# Antibody Fv substitutions against a bacterial TetR family transcriptional regulator

Target sequence: MADSDSRTLMLVGAINAFREHGIATTSLTEIVERSGAPRGSVYHYFPEGKGQLAGEAVAYFGRGVSAAISSMIAQSSPPEIIDAVVTIFRNSLVESDFTSSCPVAAAAVEGASTPAALTAAGESFTSWESLLTSFFWQQGQPSETAAQWATVVIASIEGATLMAKAQHTTAPLDRIGAHLKALVSAPS

Starting Fv, with each chain numbered sequentially: VH: EVQLQQSGAELVRPGASVKLSCKASGYTFTSNYMHWVKQTPVHGLEWIGAIDPKSGETVYNQKFKGKATLTADISSTTAYMELRSLTSEDSAVYFCISHRDIFPYDYWGQGTTLTVSS VL: DIVMTQSPSSLAVSAGEKVTLSCKSSQSLLYELFWLNLLAWYQQKPGLSPTLLIYWASNRDSGVPDRFTGSGSGTDFTLTITSVQAEDLAVYYCKQYYDGLTFGGGTKLEIK

This is the structural model for those sequences.
Amino acid sequence: MADSDSRTLMLVGAINAFREHGIATTSLTEIVERSGAPRGSVYHYFPEGKGQLAGEAVAYFGRGVSAAISSMIAQSSPPEIIDAVVTIFRNSLVESDFTSSCPVAAAAVEGASTPAALTAAGESFTSWESLLTSFFWQQGQPSETAAQWATVVIASIEGATLMAKAQHTTAPLDRIGAHLKALVSAPS
Amino acid sequence: EVQLQQSGAELVRPGASVKLSCKASGYTFTSNYMHWVKQTPVHGLEWIGAIDPKSGETVYNQKFKGKATLTADISSTTAYMELRSLTSEDSAVYFCISHRDIFPYDYWGQGTTLTVSS
Amino acid sequence: DIVMTQSPSSLAVSAGEKVTLSCKSSQSLLYELFWLNLLAWYQQKPGLSPTLLIYWASNRDSGVPDRFTGSGSGTDFTLTITSVQAEDLAVYYCKQYYDGLTFGGGTKLEIK
């Protein structure tokens, strides 16, 4: 069940601002306004300010994706996992009219300005890779191939999302999705 | 390869109870909530409730509290719905649906027809 | 409980015509973490279980023809069928899966 208390509302507000225009350009005022949380509550929940909030917001999103991958693995084939992940990213682009991107990727790109967010992004990518590696291994791939596939999947979808955002079309993401499904469906 | 196999049609008398079953295969039984819905021509599809097979926790539509009881047996990967104090209004087709939270894929059983007749 | 209101309750159209079905939710179905509207559309032909057409409000399930289009966000959703064909005779349901599962009352589509 989603937690909708004021702290969580601010994390979601921050995630939405970050995915739209990045961490460095997002003010605490904007986050409060997006979240609907009380104006004075930021430093109550996040005493260290924007850096703490950014790090926790990126980690929250990263854990959400990890939970989603974990839940899908139990009952999905490799190409179904690809379809689901690509669809999540496609919907984010379309629903935002191509203004949204992955907040984990945003934190990785902006690393120097928000070290806590960069650390959370690294931990998120590591978690995602570990989950997919384990999945492909359980599906019959050798451990080295499983790790390579996990990295290719994550890197390709993240890169294609950036391309799709900049080009204002889902075409790069759709092409990568089709190719990744072919990759993970190939006999080993 | 995911399959939900429901128990066969039931003809029962008013006032009795019935226990319907839904046998799951092709996925990890504890990974999804098992939902039950009732279908009649008058009301269409009505959600009855859901059970988390892992914890045994249940959530019910208020309309069906007291009427339906949901259980699950992990060892047999089977979910059950007991309907009590049956009346003709309980005559319906009942479906089980395996579904996880926000994800798009759900799986439907074939339906069990319950007829309550004197 | 989330109430789903679907309209119209029935309609009849000629083959080749366009139809639009409406589904309204008593509260937002937007799961903001992933920007996903937790709304699906189902087709049920007589004697059969419902089959998935559209998930996450706008995504066609595999094998669903391009003439089926889902749209909308938050509380207001539509299913559009362009160039209706004879095999589209069915009852169409919307379903929310934000909190529990609840269905609209259905729309019966007949082909003249």

All structures and binding outcomes here are computational predictions, and none has been measured.

## The light-chain CDR-L1 loop

The first mutant combines heavy-chain S31->N with light-chain F34->I and is predicted to be roughly neutral. S31 only grazes target A74 and Q75, and asparagine finds no lasting partner. F34 lies across target F61, G64, V65, A68 and I88, whereas the smaller isoleucine reaches only F61, G64 and V65. Contacts shift elsewhere too, perhaps compensating. The starting design remains the template.

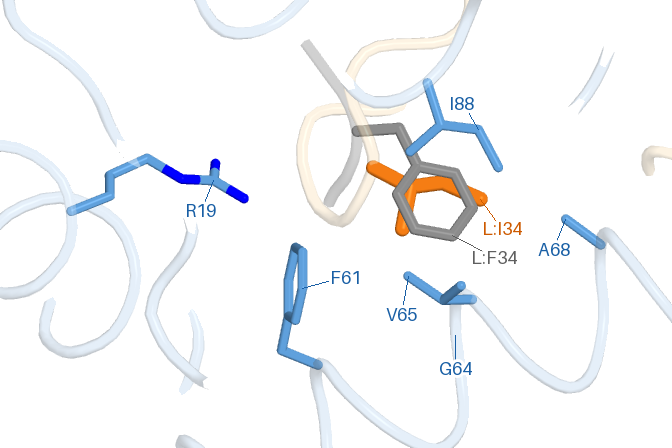
Light-chain F34->I near target F61, V65 and I88, with the old side chain gray, the new one orange and target residues blue. In every panel, a dashed line is a polar contact in that particular model; a bond that most other predictions lack is treated as absent in the text.

With heavy-chain Y105->L and light-chain E32->F, predicted binding is reduced. Position 105 goes from no steady contact to brushing target Q75 and S76. F32 keeps the backbone hydrogen bond to target R19 and adds contact with target N16. However, light-chain W56 loses target I88, and light-chain N59 loses its hydrogen bond to target N91. Those losses may outweigh the gains, and the template is unchanged.

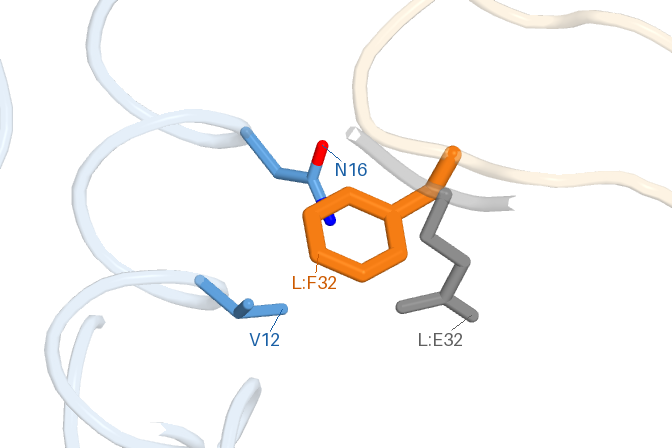
Light-chain E32->F beside target V12 and N16.

Light-chain W35->N together with light-chain Y98->L is predicted to be strongly beneficial. The tryptophan rests against target R19, E95 and S96, a polar, charged patch. Asparagine hydrogen-bonds to target R19 and S92 while staying against E95, so a small amide seems to suit this surface better than a large ring. Position 98 makes no steady contact before or after, though an indirect contribution cannot be excluded. Both substitutions enter the template.

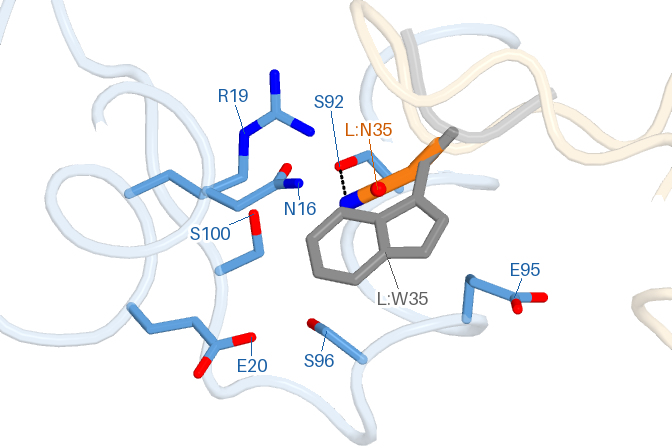
Light-chain W35->N among target R19, S92, E95 and S96.

Heavy-chain Y105->F with light-chain L33->R ranks far worse and is dropped. Position 105 loses its faint contact with target Q75. L33 sits against target I15, Y60 and F61, with its backbone hydrogen-bonded to R19. Arginine keeps that bond, adds one to the Y60 backbone and touches G64, but gives up I15 and F61. A charged group is probably a poor exchange for leucine on this hydrophobic patch.

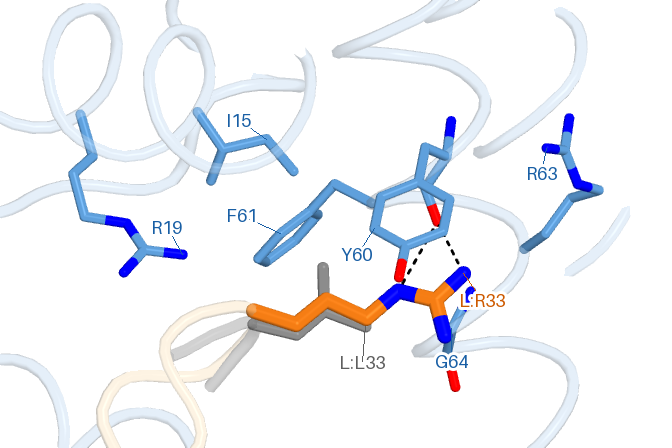
Light-chain L33->R with target I15, R19, Y60 and F61.

## CDR-H3 and the light-chain contacts

Heavy-chain F103->L plus light-chain N59->L is predicted to destabilize the complex greatly, so the template stands. F103 covers target A68, S71 and M72, while leucine here retains only M72. L59 still touches target T87 but has no amide to hydrogen-bond with N91. Light-chain N35 also loses its bonds to target R19 and S92, and light-chain L36 loses target I88, so the disturbance extends beyond the substituted sites.

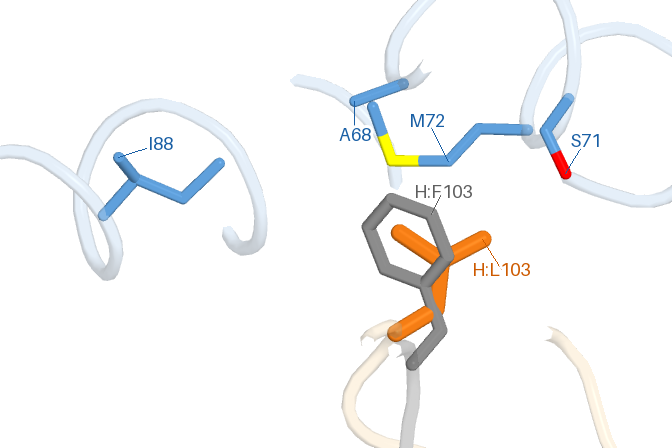
Heavy-chain F103->L facing target A68, S71 and M72.

Light-chain L33->W and light-chain Y55->H are predicted to be severely deleterious together and are not kept. The mutant cannot be placed reliably on the target, so there are no new contacts to read. Framework residue Y55 only skims target T87, whereas L33 engages target I15, Y60 and F61. An indole may be too bulky there, but that is conjecture.

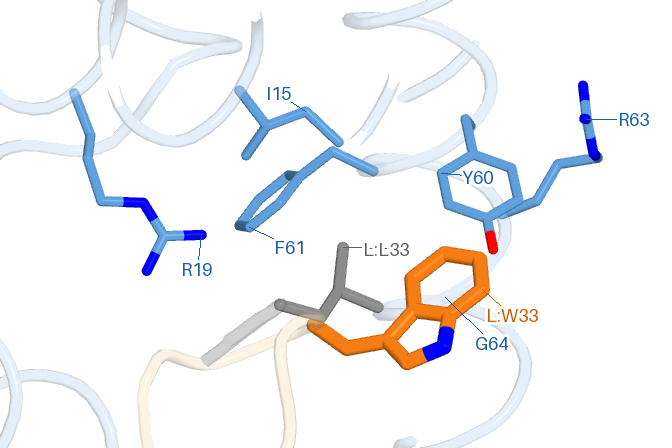
Light-chain L33->W near target I15, Y60 and F61.

For heavy-chain R100->H with heavy-chain F103->L, predicted binding is improved. R100 makes only glancing contact with target S71 and Q75 in the template, while the shorter histidine settles against S71 and hydrogen-bonds to it. L103 now covers target A68, S71 and M72, as phenylalanine does. Heavy-chain Y105 gains contact with target M72 and Q75, and heavy-chain T28 bonds to the target A74 backbone.

Leucine can evidently serve at 103, which casts suspicion on light-chain N59->L in the earlier pairing, although H100 may be what makes leucine acceptable. This mutant becomes the template.

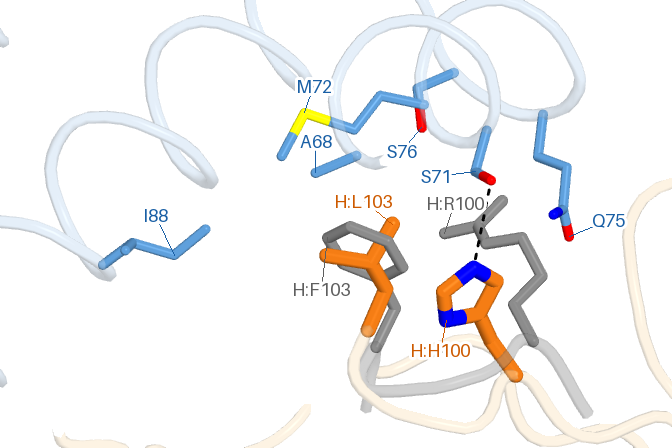
Heavy-chain R100->H and F103->L beside target A68, S71, M72 and Q75.

Pairing heavy-chain Y105->K with light-chain L36->F is predicted to impair binding sharply. Y105 now lies against target M72 and Q75 and hydrogen-bonds to S76, and the flexible lysine holds none of these. F36 keeps target I88 but loses N91, while neighboring light-chain F34 loses I88. Both chains give up contacts, so the blame is hard to divide. Neither substitution is retained.

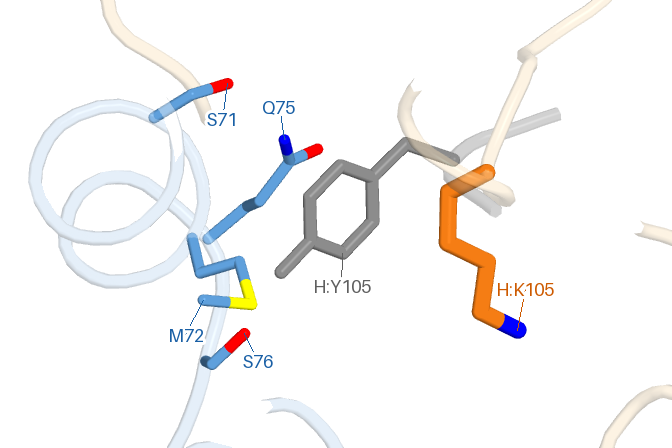
Heavy-chain Y105->K near target M72, Q75 and S76.

## CDR-H1 and CDR-L1

Heavy-chain S31->V with heavy-chain K54->E ranks better. Valine trades serine's hydrogen bond to target Q75 for nonpolar contact with A74 and Q75, and heavy-chain T28 loses its bond to the target A74 backbone. Covering this edge may be worth more than exposed hydrogen bonds, which compete with water. Position 54 has no steady contact in either form, but its charge reversal could act at a distance. Both are carried forward.

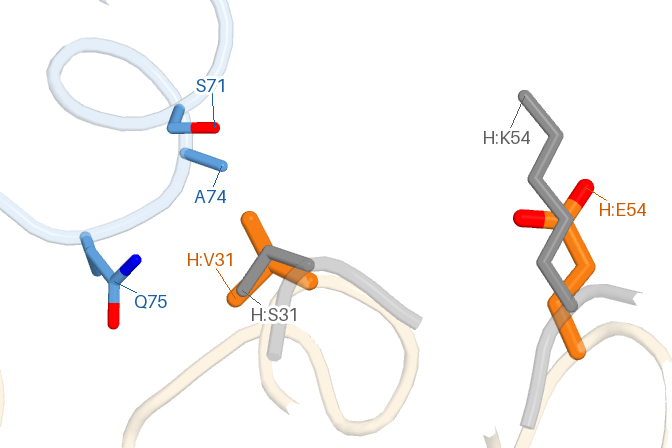
Heavy-chain S31->V and K54->E, with target S71, A74 and Q75.

Light-chain L30->T and light-chain L33->V are together predicted to be deleterious. Threonine loses L30's contact with target E95. V33 keeps the backbone bond to target R19 and still touches F61, but no longer reaches Y60, and light-chain N35 loses its bond to target S92. The shorter side chains seem to leave the loop less well seated, despite new contacts nearby with target V12 and A68. The template keeps both leucines.

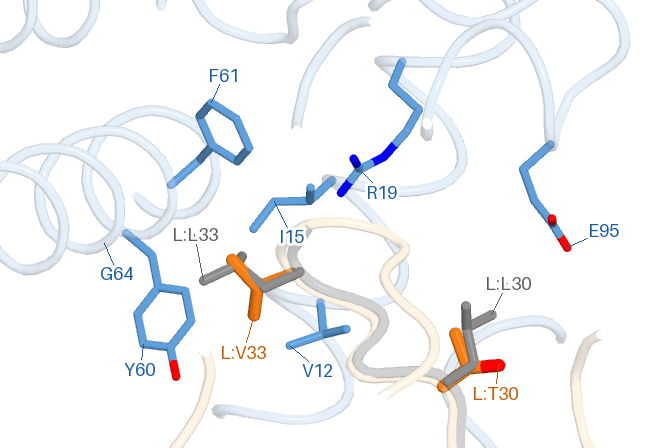
Light-chain L30->T and L33->V with target R19, Y60, F61 and E95.

Predicted binding is essentially unchanged by heavy-chain Y27->F with heavy-chain V31->I. Phenylalanine loses the tyrosine's marginal contact with target Q75, while isoleucine retains A74 and Q75 and extends to S71. This edge appears to accept either branched hydrophobic residue at 31, with no clear reward for the larger one. The template stays as it is.

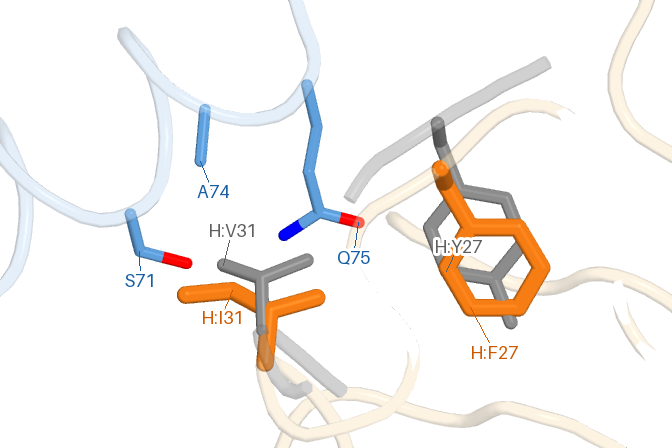
Heavy-chain Y27->F and V31->I near target S71, A74 and Q75.

## The light chain around target I88 and F61

Light-chain L36->F with light-chain N59->S is predicted to destabilize the complex and is set aside. F36 again keeps target I88 while losing N91, and light-chain F34 again loses I88, suggesting that the added ring crowds its neighbor. Serine only brushes target T87 and seems too short to replace N59's bond to N91. Light-chain N35 gains a backbone bond to target N91 but lets go of S92.

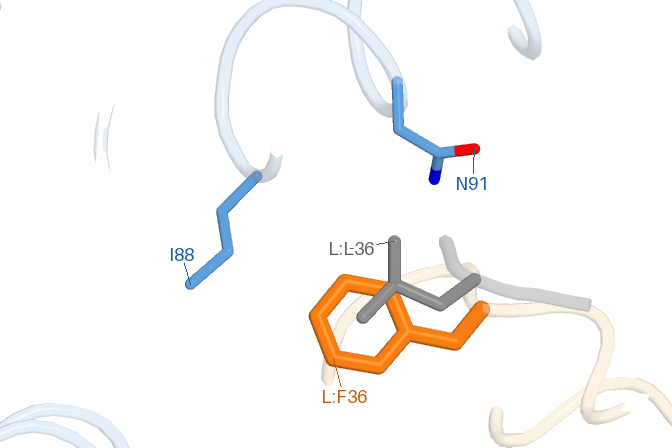
Light-chain L36->F against target I88 and N91.

The mutant carrying heavy-chain Y107->I and light-chain L33->Y ranks far worse and yields no dependable model of the complex. Y107 is peripheral, just skimming target Q75, while L33 sits against target Y60 and F61. The result echoes the tryptophan mutant and fits a site with little room for aromatic rings, though Y107 might support its own loop. Both are discarded.

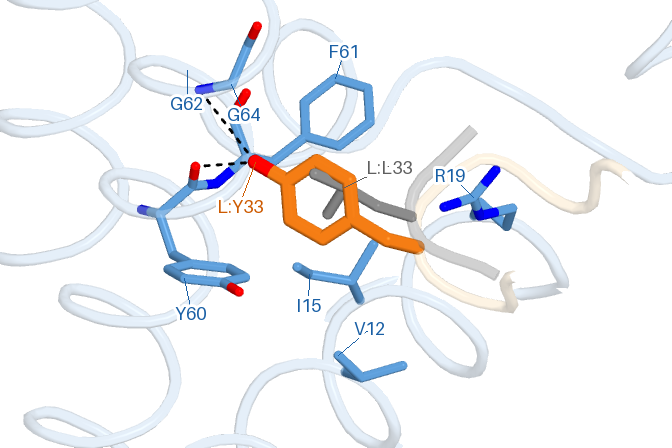
Light-chain L33->Y near target R19, Y60 and F61.

## The contacts at target V65 and Q75

Heavy-chain N32->H combined with light-chain F34->S is predicted to impair binding heavily, and again the binding geometry is uncertain. In the template, N32 hydrogen-bonds to target Q75, and F34 covers target F61, G64, V65 and I88. Serine would leave much of that hydrophobic surface bare, unlike the isoleucine tolerated earlier, but the histidine may also contribute. The template is retained.

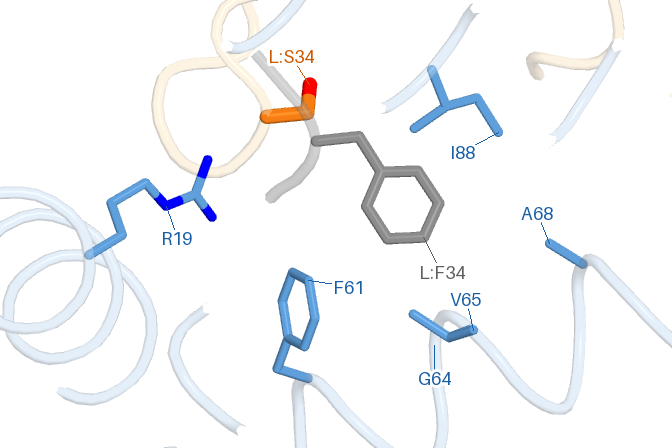
Light-chain F34->S, superimposed on the template's pose, with target F61, V65 and I88.

With heavy-chain N32->D and heavy-chain Y105->P, predicted binding is greatly reduced. Aspartate preserves the hydrogen bond to target Q75. Proline loses the tyrosine's contacts with target M72, Q75 and S76, and heavy-chain L103 comes away from M72. Removing the ring and constraining the CDR-H3 backbone is the likelier cause, although the new charge at 32 is not tested alone. Neither is adopted.

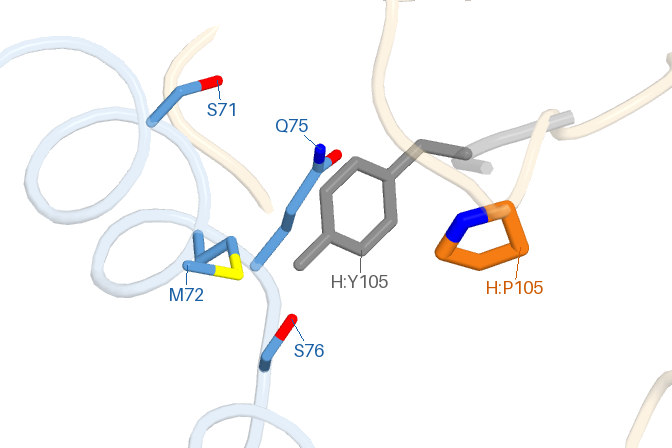
Heavy-chain Y105->P beside target M72, Q75 and S76.

## What the target favors

The best design ranks far better than the start and has a confidently modelled interface. It carries heavy-chain S31->V, K54->E, R100->H and F103->L, with light-chain W35->N and Y98->L.

Final Fv: VH: EVQLQQSGAELVRPGASVKLSCKASGYTFTVNYMHWVKQTPVHGLEWIGAIDPESGETVYNQKFKGKATLTADISSTTAYMELRSLTSEDSAVYFCISHHDILPYDYWGQGTTLTVSS VL: DIVMTQSPSSLAVSAGEKVTLSCKSSQSLLYELFNLNLLAWYQQKPGLSPTLLIYWASNRDSGVPDRFTGSGSGTDFTLTITSVQAEDLAVYYCKQYLDGLTFGGGTKLEIK

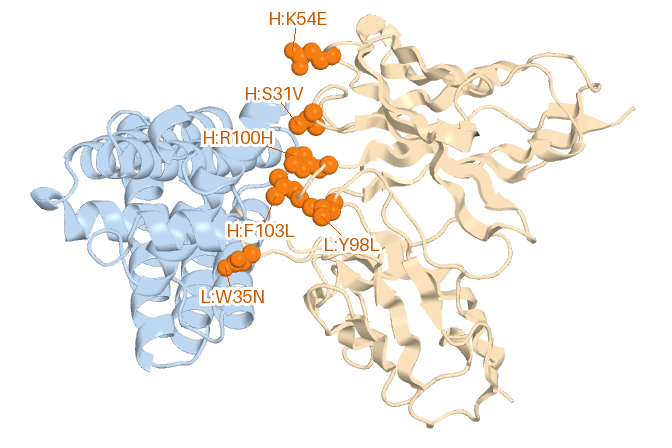
The final complex, with the target pale blue, the Fv pale orange and side chains that differ from the start as orange spheres.

Because substitutions come in pairs, single-position preferences are inferences. In the light chain, the predictions favor leucine at 33 against target Y60 and F61, a substantial hydrophobic residue at 34 over V65, and leucines at 30 and 36, with W56 resting on target T87 and I88. The adjoining polar surface suits asparagine, at 35 for target S92 and at 59 for N91.

In the heavy chain, they favor valine or isoleucine at 31 against target A74, and hydrogen bonds from N32 to target Q75 and from H100 to target S71. L103 and Y105 together cover target M72, with the tyrosine also bonding to S76.

The predictions argue against charged, aromatic or shorter residues at light-chain 33, serine at 34, phenylalanine at 36 and loss of the amide at 59. They also disfavor replacing heavy-chain Y105, since every mutant that does so ranks worse.